# Fitting a nanobody to a NifX-family protein

An exposed stretch of β-strand poses a mixed chemical problem: its backbone offers hydrogen bonds, while its side chains put charged and nonpolar groups next to each other. The site here consists mainly of strands and adjoining loops on a predicted Fe-Mo cluster-binding protein of the NifX family, from Bacillota.

Target sequence: MKVAIASDGIMVSGHFGFCEGFTMYETENNQIANKSLVANPGHKPGFLPVFLKEQKADVIIAGGMGETAQNLFNEQGIEVVVGAQGLLDDVIKQYMSGALKSTGSVCTEHTHEDHCND

Starting nanobody (VHH): QVQLQESGGGLVQPGGSLRLSCAASGSPLSEYIVGWYRQPPGKQREWVATIFLKGSTDYADSVKGRFAISRDNAKNTVYLQMNDLKPEDTAVYYCNAQRGGEDSWGQGTQVTVSS

This is the structural model for those sequences.
């Protein structure tokens, strides 16, 4: 199984479409067999689901993702997990154990200027 | 397009050290996410280490604490310092540079760890 996590450095990105890249985890027997990075090829409507399908992703994990993008991933047969936060290596372990829960808001929309857009 | 050349490989005894270099031409490596990968004999290529655009680093568990990736933008070069080398580290080591749809690889440098 191959799990893609939208990444900014070693952290889960809150911005699926504008992340630095995707960290690809290959899992076998509920263990991490391999890890690699694929740089974000650039944001275009509908492109990233097709791109990640070509990368053989079975799952996409992100802090946030718009409904249209989620539908396009599902159409490609890719499972979508949103609301993830924190270190990539912690998040992949939570996912593999079945313990991945909402660890907080996927967007910040209070006193900070940053908002979840997608 | 960036062009990459690895160097610094060779034969070394267990416990020894090597420093690999990935020298770039054509584009500044500061604009790229740069990684080291390796292909052991008879196995698939595997990830070793990455240095991100803002300078944070990440490592495969098998090399944490022994290997260190660094970037020298003035020399347009990324390094992999490999310490406490083990026979399992024997592989061809490849440099990879990625930027917005661009995915460039060097030709590789052989590292052999043997008595």

None of these nanobodies has been made or tested; their structures and binding effects are all predictions. Numbering is sequential along each chain and follows no antibody scheme. Every edit is made to the running best, initially the starting nanobody.

## 1. p.Phe52Ala/p.Ser56Asn

In the binder's CDR2, Phe52 rests against target Gly9, Glu20 and Leu37, while Ser56 grazes target Gly9. What happens when they become alanine and asparagine?

The design comes out far behind in the prediction, with no reliable binding pose. Losing the ring's packing is a likely cause, though the edits are not tested separately.

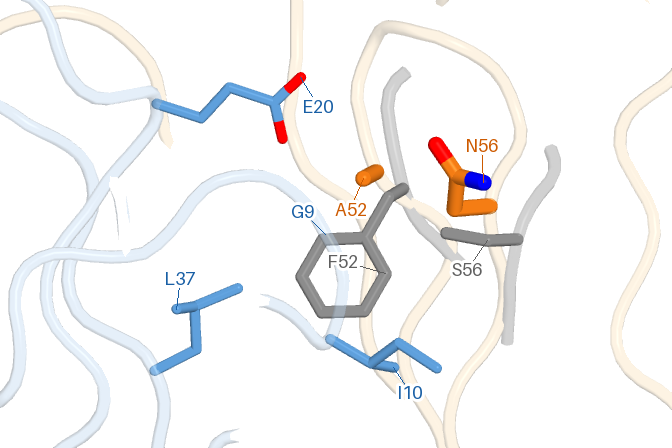
The p.Phe52Ala/p.Ser56Asn edits, with old side chains gray, new ones orange, and target Gly9, Ile10, Glu20 and Leu37 blue. These views use one predicted model apiece and draw its polar contacts as dashes; the text follows the consensus of the predictions, so the two can differ.

## 2. p.Ser30Arg/p.Asp103Asn

Neither Ser30 in CDR1 nor Asp103 in CDR3 touches the target consistently. How do arginine and asparagine fare in their places?

The pair is predicted to be helpful and enters the running best. Neither new residue makes a lasting contact, so contacts do not explain the gain, and neither edit can be credited alone.

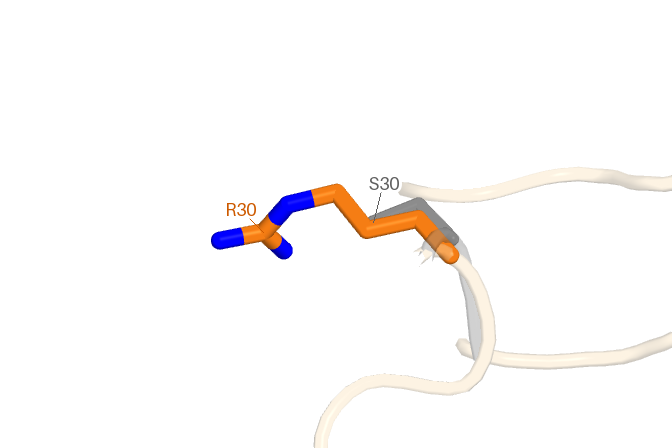
The p.Ser30Arg edit, with no target residue near enough to draw.

## 3. p.Phe52Ile/p.Asp58Phe

Binder Phe52 covers target Gly9, Glu20 and Leu37. Asp58, also in CDR2, lies against target Ile10 and forms a salt bridge with target Lys35, near the like charge of target Asp89. What do isoleucine and phenylalanine do here?

They are predicted to destabilize the complex severely, leaving no dependable pose. Removing the ring and the salt bridge together probably outweighs any relief from charge repulsion.

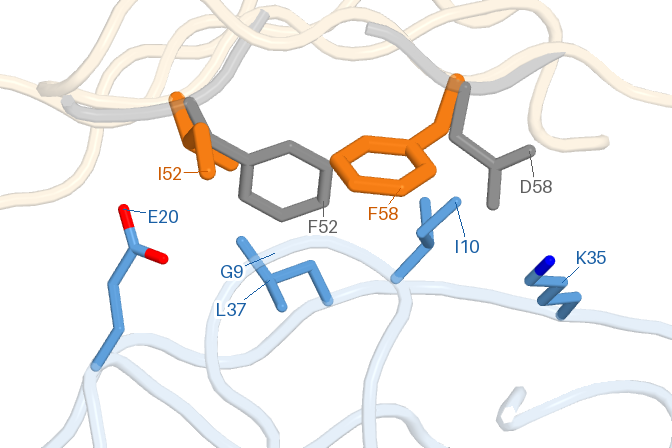
The p.Phe52Ile/p.Asp58Phe variant laid onto the earlier pose, with target Gly9, Ile10, Glu20, Lys35 and Leu37.

## 4. p.Gly101Val

Gly101 in CDR3 only brushes target Pro41. What follows from making it valine?

This design comes out ahead in the prediction and becomes the running best. Val101 packs against target Pro41, suggesting that its branched hydrocarbon side chain covers nonpolar ring surface that glycine leaves exposed.

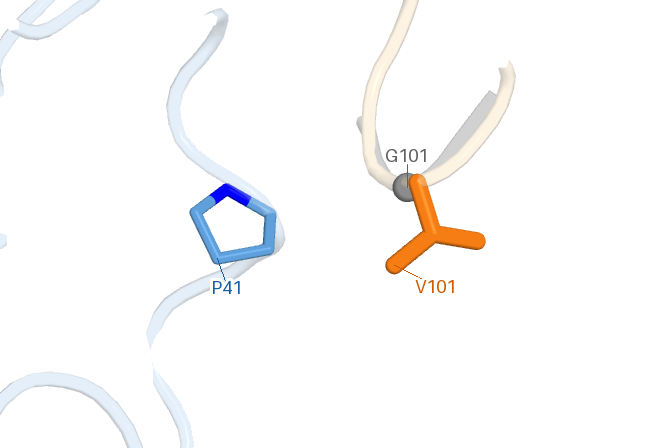
The p.Gly101Val edit beside target Pro41.

## 5. p.Phe52Ser/p.Asp58Asn

Binder Phe52 meets target Gly9, Glu20 and Leu37, and binder Asp58 engages target Ile10 and Lys35. How does the neutral, polar pair of serine and asparagine compare?

The combination is predicted to be very harmful, and no convincing pose emerges. Serine lacks the ring's surface, and asparagine keeps aspartate's shape without its charge. Either loss could contribute.

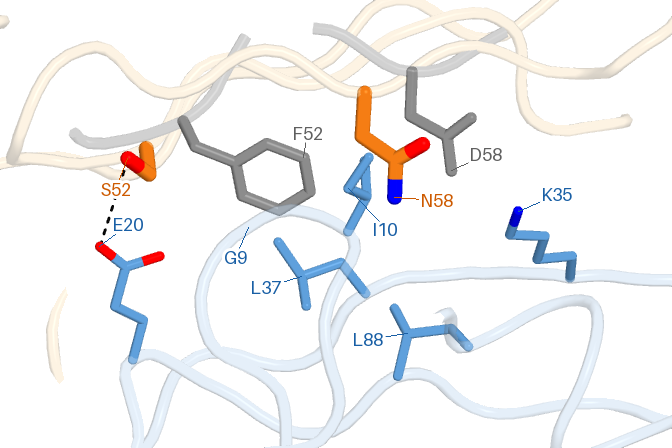
The p.Phe52Ser/p.Asp58Asn edits with target Gly9, Ile10, Glu20, Lys35, Leu37 and Leu88.

## 6. p.Gly100Ala

Gly100 in CDR3 skims target Ala39, Asn40 and Pro41. What does adding a methyl group do?

It puts the design behind in the prediction, so glycine stays. Ala100 does pack against target Pro41, which leaves the loss unexplained by contacts. The loop may need glycine's backbone freedom here.

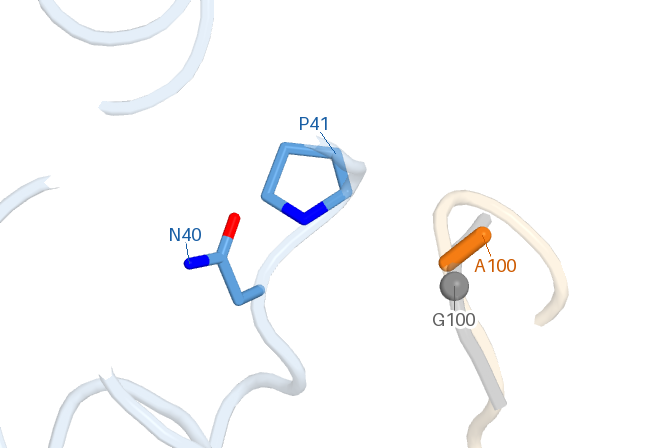
The p.Gly100Ala edit near target Asn40 and Pro41.

## 7. p.Ser56Val

Binder Ser56 makes only glancing contact with target Gly9. How does valine fare there?

Valine is predicted to stabilize the complex and is carried forward. It lightly touches target Ile10. A nonpolar group may suit that neighbor, but so faint a contact explains little.

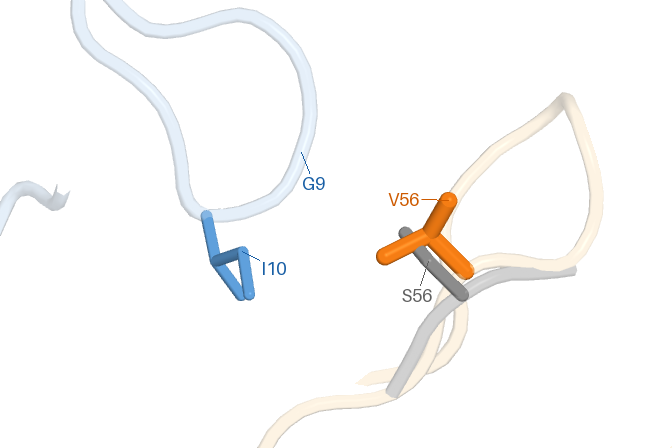
The p.Ser56Val edit with target Gly9 and Ile10.

## 8. p.Ile33His

Ile33 in CDR1 sits against target Glu20 and Leu37. What if histidine takes its place?

The prediction puts this design far behind. His33 touches the same residues, but binder Phe52 loses its packing against target Glu20, and binder Leu53 loses its backbone hydrogen bond to that glutamate. The flat, polar ring apparently disturbs its neighbors' fit.

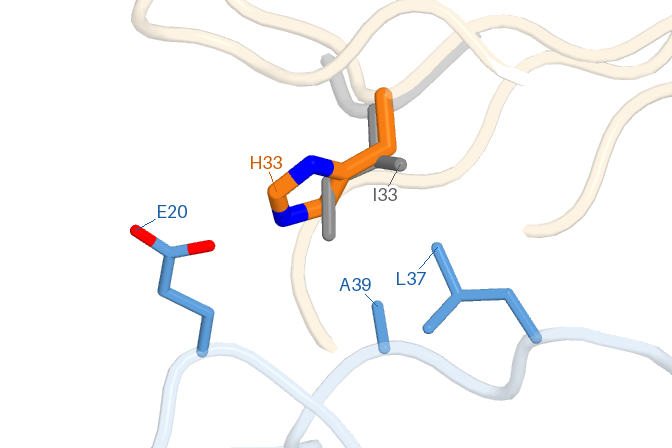
The p.Ile33His edit with target Glu20, Leu37 and Ala39.

## 9. p.Gln98Asn

Gln98 in CDR3 hydrogen-bonds to the backbone of target Leu37 and Ala39 and also packs against that alanine. What comes of shortening it by one methylene?

The edit is predicted to be harmful. Asn98 keeps the packing and the bond to target Leu37, but not the bond to target Ala39. Elsewhere, binder Arg45 gains a backbone hydrogen bond to target Asn34, while binder Ile33 stops packing against target Leu37. The shorter amide probably cannot span the same stretch of backbone.

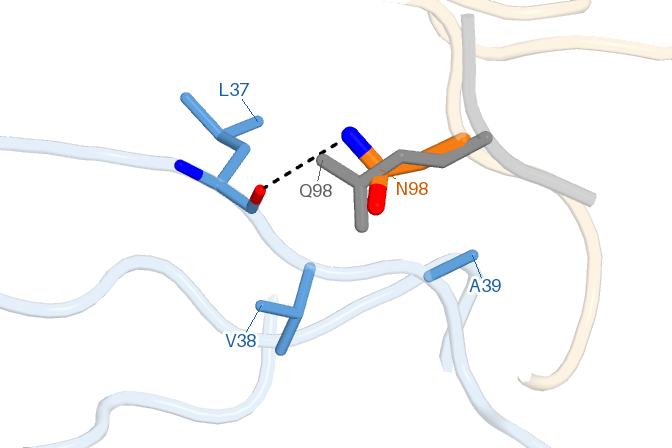
The p.Gln98Asn edit along target Leu37, Val38 and Ala39.

## 10. p.Asp58Pro

Binder Asp58 touches target Ile10 and pairs with target Lys35, close to target Asp89. What is the effect of proline here?

Proline is predicted to destabilize the complex greatly, and the binder cannot be placed with confidence. It removes both the negative charge and the backbone NH, so a lost salt bridge, a distorted backbone or both may be responsible.

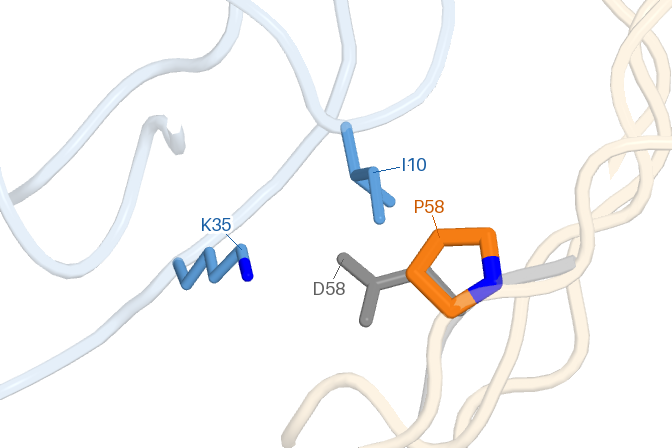
The p.Asp58Pro variant laid onto the earlier pose, with target Ile10 and Lys35.

## 11. p.Val101Ile

Binder Val101 leans on target Pro41. What changes with the slightly larger isoleucine?

The edit is predicted to be harmless but offers no clear gain, so valine remains. Ile101 packs against the same proline, and binder Asp61 now lies near the like-charged target Asp89. Valine may already cover the available surface.

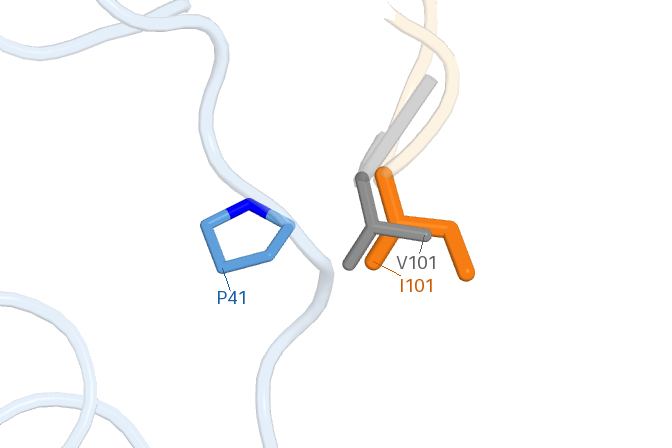
The p.Val101Ile edit beside target Pro41.

## 12. p.Ile33Arg

Binder Ile33 contacts the target's acidic Glu20 and nonpolar Leu37. How does positively charged arginine fare?

It comes out far behind in the prediction, without a trustworthy pose. Although arginine could in principle pair with glutamate, this spot seems to need compact, nonpolar packing, as the histidine result also suggests.

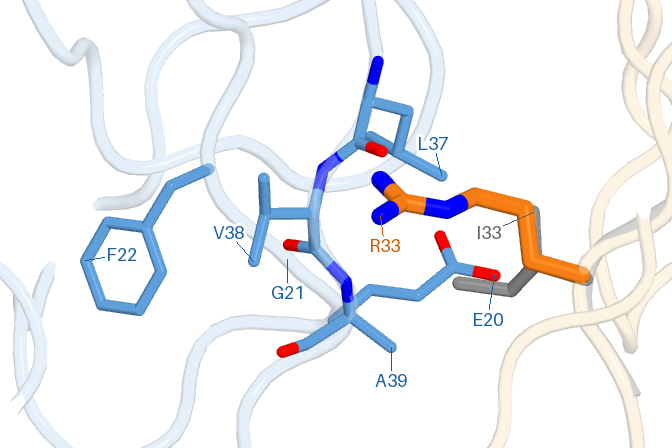
The p.Ile33Arg variant laid onto the earlier pose, with target Glu20, Gly21, Phe22, Leu37, Val38 and Ala39.

## 13. p.Gln98Phe

Binder Gln98 bonds to the backbone of target Leu37 and Ala39. What happens when phenylalanine replaces it?

The swap is predicted to be severely harmful, and the pose becomes uncertain. A phenyl ring adds bulk and cannot make the amide's hydrogen bonds, which may explain why it costs more than asparagine does.

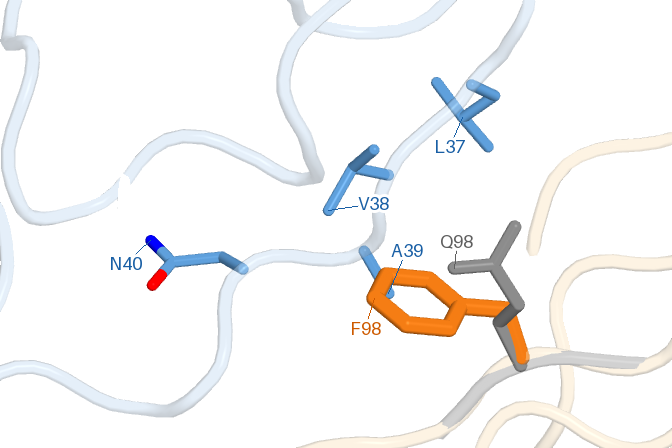
The p.Gln98Phe variant laid onto the earlier pose, with target Leu37, Val38, Ala39 and Asn40.

## 14. p.Thr57Leu

Thr57 in CDR2 just reaches target Ile10. What does leucine do in its place?

Leucine is predicted to be helpful and joins the running best. Its contact with target Ile10 stays marginal, so direct packing does not account for the gain.

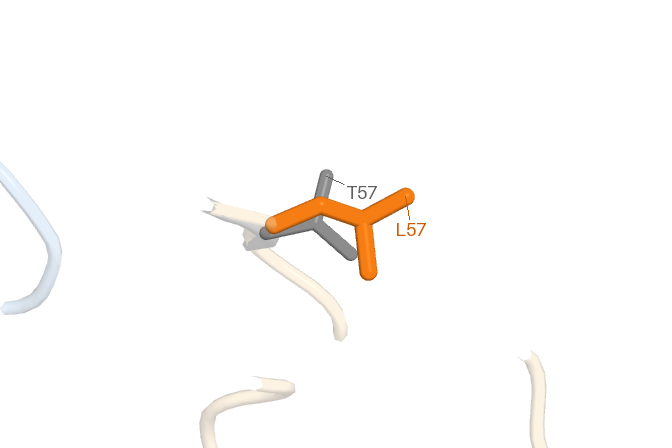
The p.Thr57Leu edit, with no target residue near enough to draw.

## 15. p.Phe52Lys

Binder Phe52 lies across target Gly9, Glu20 and Leu37. How does lysine, opposite in charge to that glutamate, compare?

Lysine is predicted to destabilize the complex sharply, with no credible pose. A flexible, charged chain is probably a poor substitute for the ring's broad nonpolar face, even beside an acid.

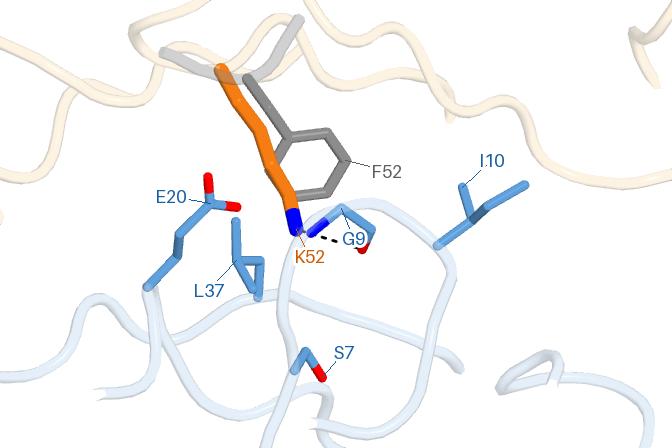
The p.Phe52Lys edit with target Ser7, Gly9, Ile10, Glu20 and Leu37.

## 16. p.Phe52Asn

What if binder Phe52, still against target Gly9, Glu20 and Leu37, becomes asparagine?

The design comes out behind in the prediction, though by less than with lysine. Asn52 hydrogen-bonds to target Glu20 and packs against it, but gives up the packing with target Gly9 and Leu37. The new bond appears to repay only part of that loss.

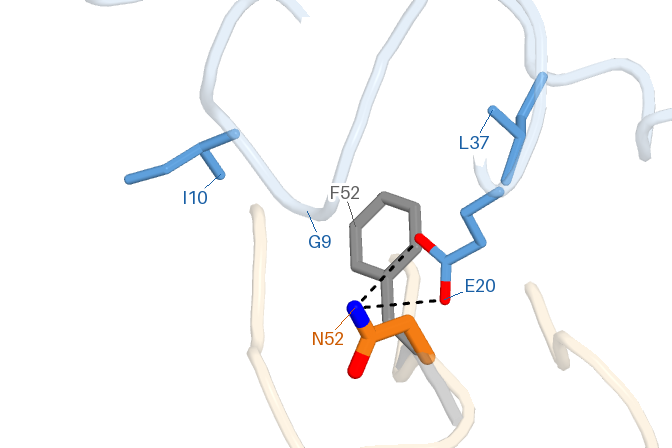
The p.Phe52Asn edit with target Gly9, Ile10, Glu20 and Leu37.

## 17. p.Ile33Tyr

Binder Ile33 nestles against target Glu20 and Leu37. What results from putting tyrosine there?

Tyrosine is predicted to be very harmful. It hydrogen-bonds to the backbone of target Glu20 and packs against target Glu20, Gly21, Leu37 and Ala39. Yet, as with histidine, that glutamate loses its packing with binder Phe52 and its bond to the backbone of binder Leu53. The larger side chain seems to gain contacts at its neighbors' expense.

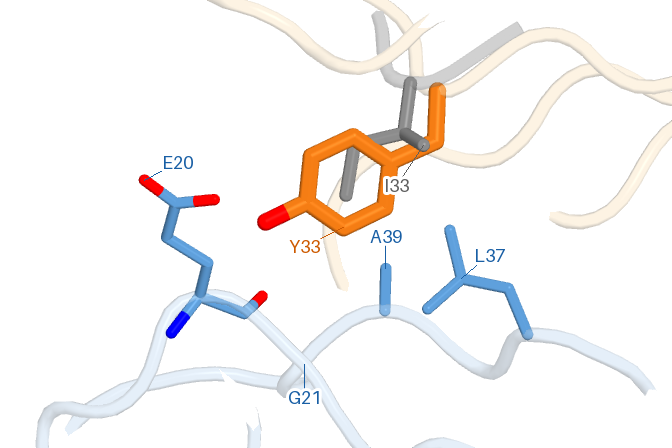
The p.Ile33Tyr edit with target Glu20, Gly21, Leu37 and Ala39.

## What this target wants from a binder

The overall best is design 14, which carries p.Ser30Arg/p.Ser56Val/p.Thr57Leu/p.Gly101Val/p.Asp103Asn. It comes out far ahead of the start in the prediction, with a confidently modelled interface.

Final sequence: QVQLQESGGGLVQPGGSLRLSCAASGSPLREYIVGWYRQPPGKQREWVATIFLKGVLDYADSVKGRFAISRDNAKNTVYLQMNDLKPEDTAVYYCNAQRGVENSWGQGTQVTVSS

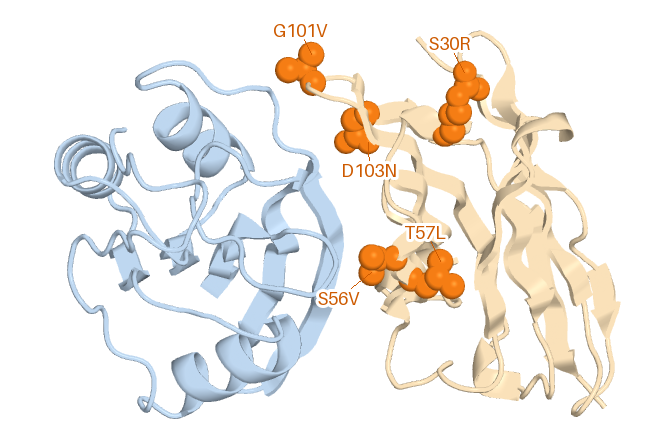
The whole final complex, with the target pale blue, the binder pale orange and side chains that differ from the start as orange spheres.

The predictions favor keeping the binder's central contacts. Compact, nonpolar Ile33 and aromatic Phe52 pack against target Glu20 and Leu37, while the backbone of binder Leu53 bonds to that glutamate. The binder's acidic Asp58 pairs with target Lys35, and its Gln98 supplies an amide long enough to reach the backbone of target Leu37 and Ala39. In the binder's unedited framework, Tyr37 meets target Ser36 and Leu37, Arg45 bonds to target Asn34, and Trp47 rests on target Lys35.

The predicted gains lie around the edges. They favor a branched nonpolar residue at binder position 101, where valine suffices against target Pro41. They also favor binder Val56, Leu57 and the Arg30/Asn103 pair, for reasons the contacts leave unclear.

The predictions argue against larger, more polar residues at binder position 33, giving up the ring at 52, proline at 58, shortening or removing the amide at 98, and even a methyl group at 100. They give little reason to pursue a new hydrogen bond or charge pair at the cost of packing that already fits.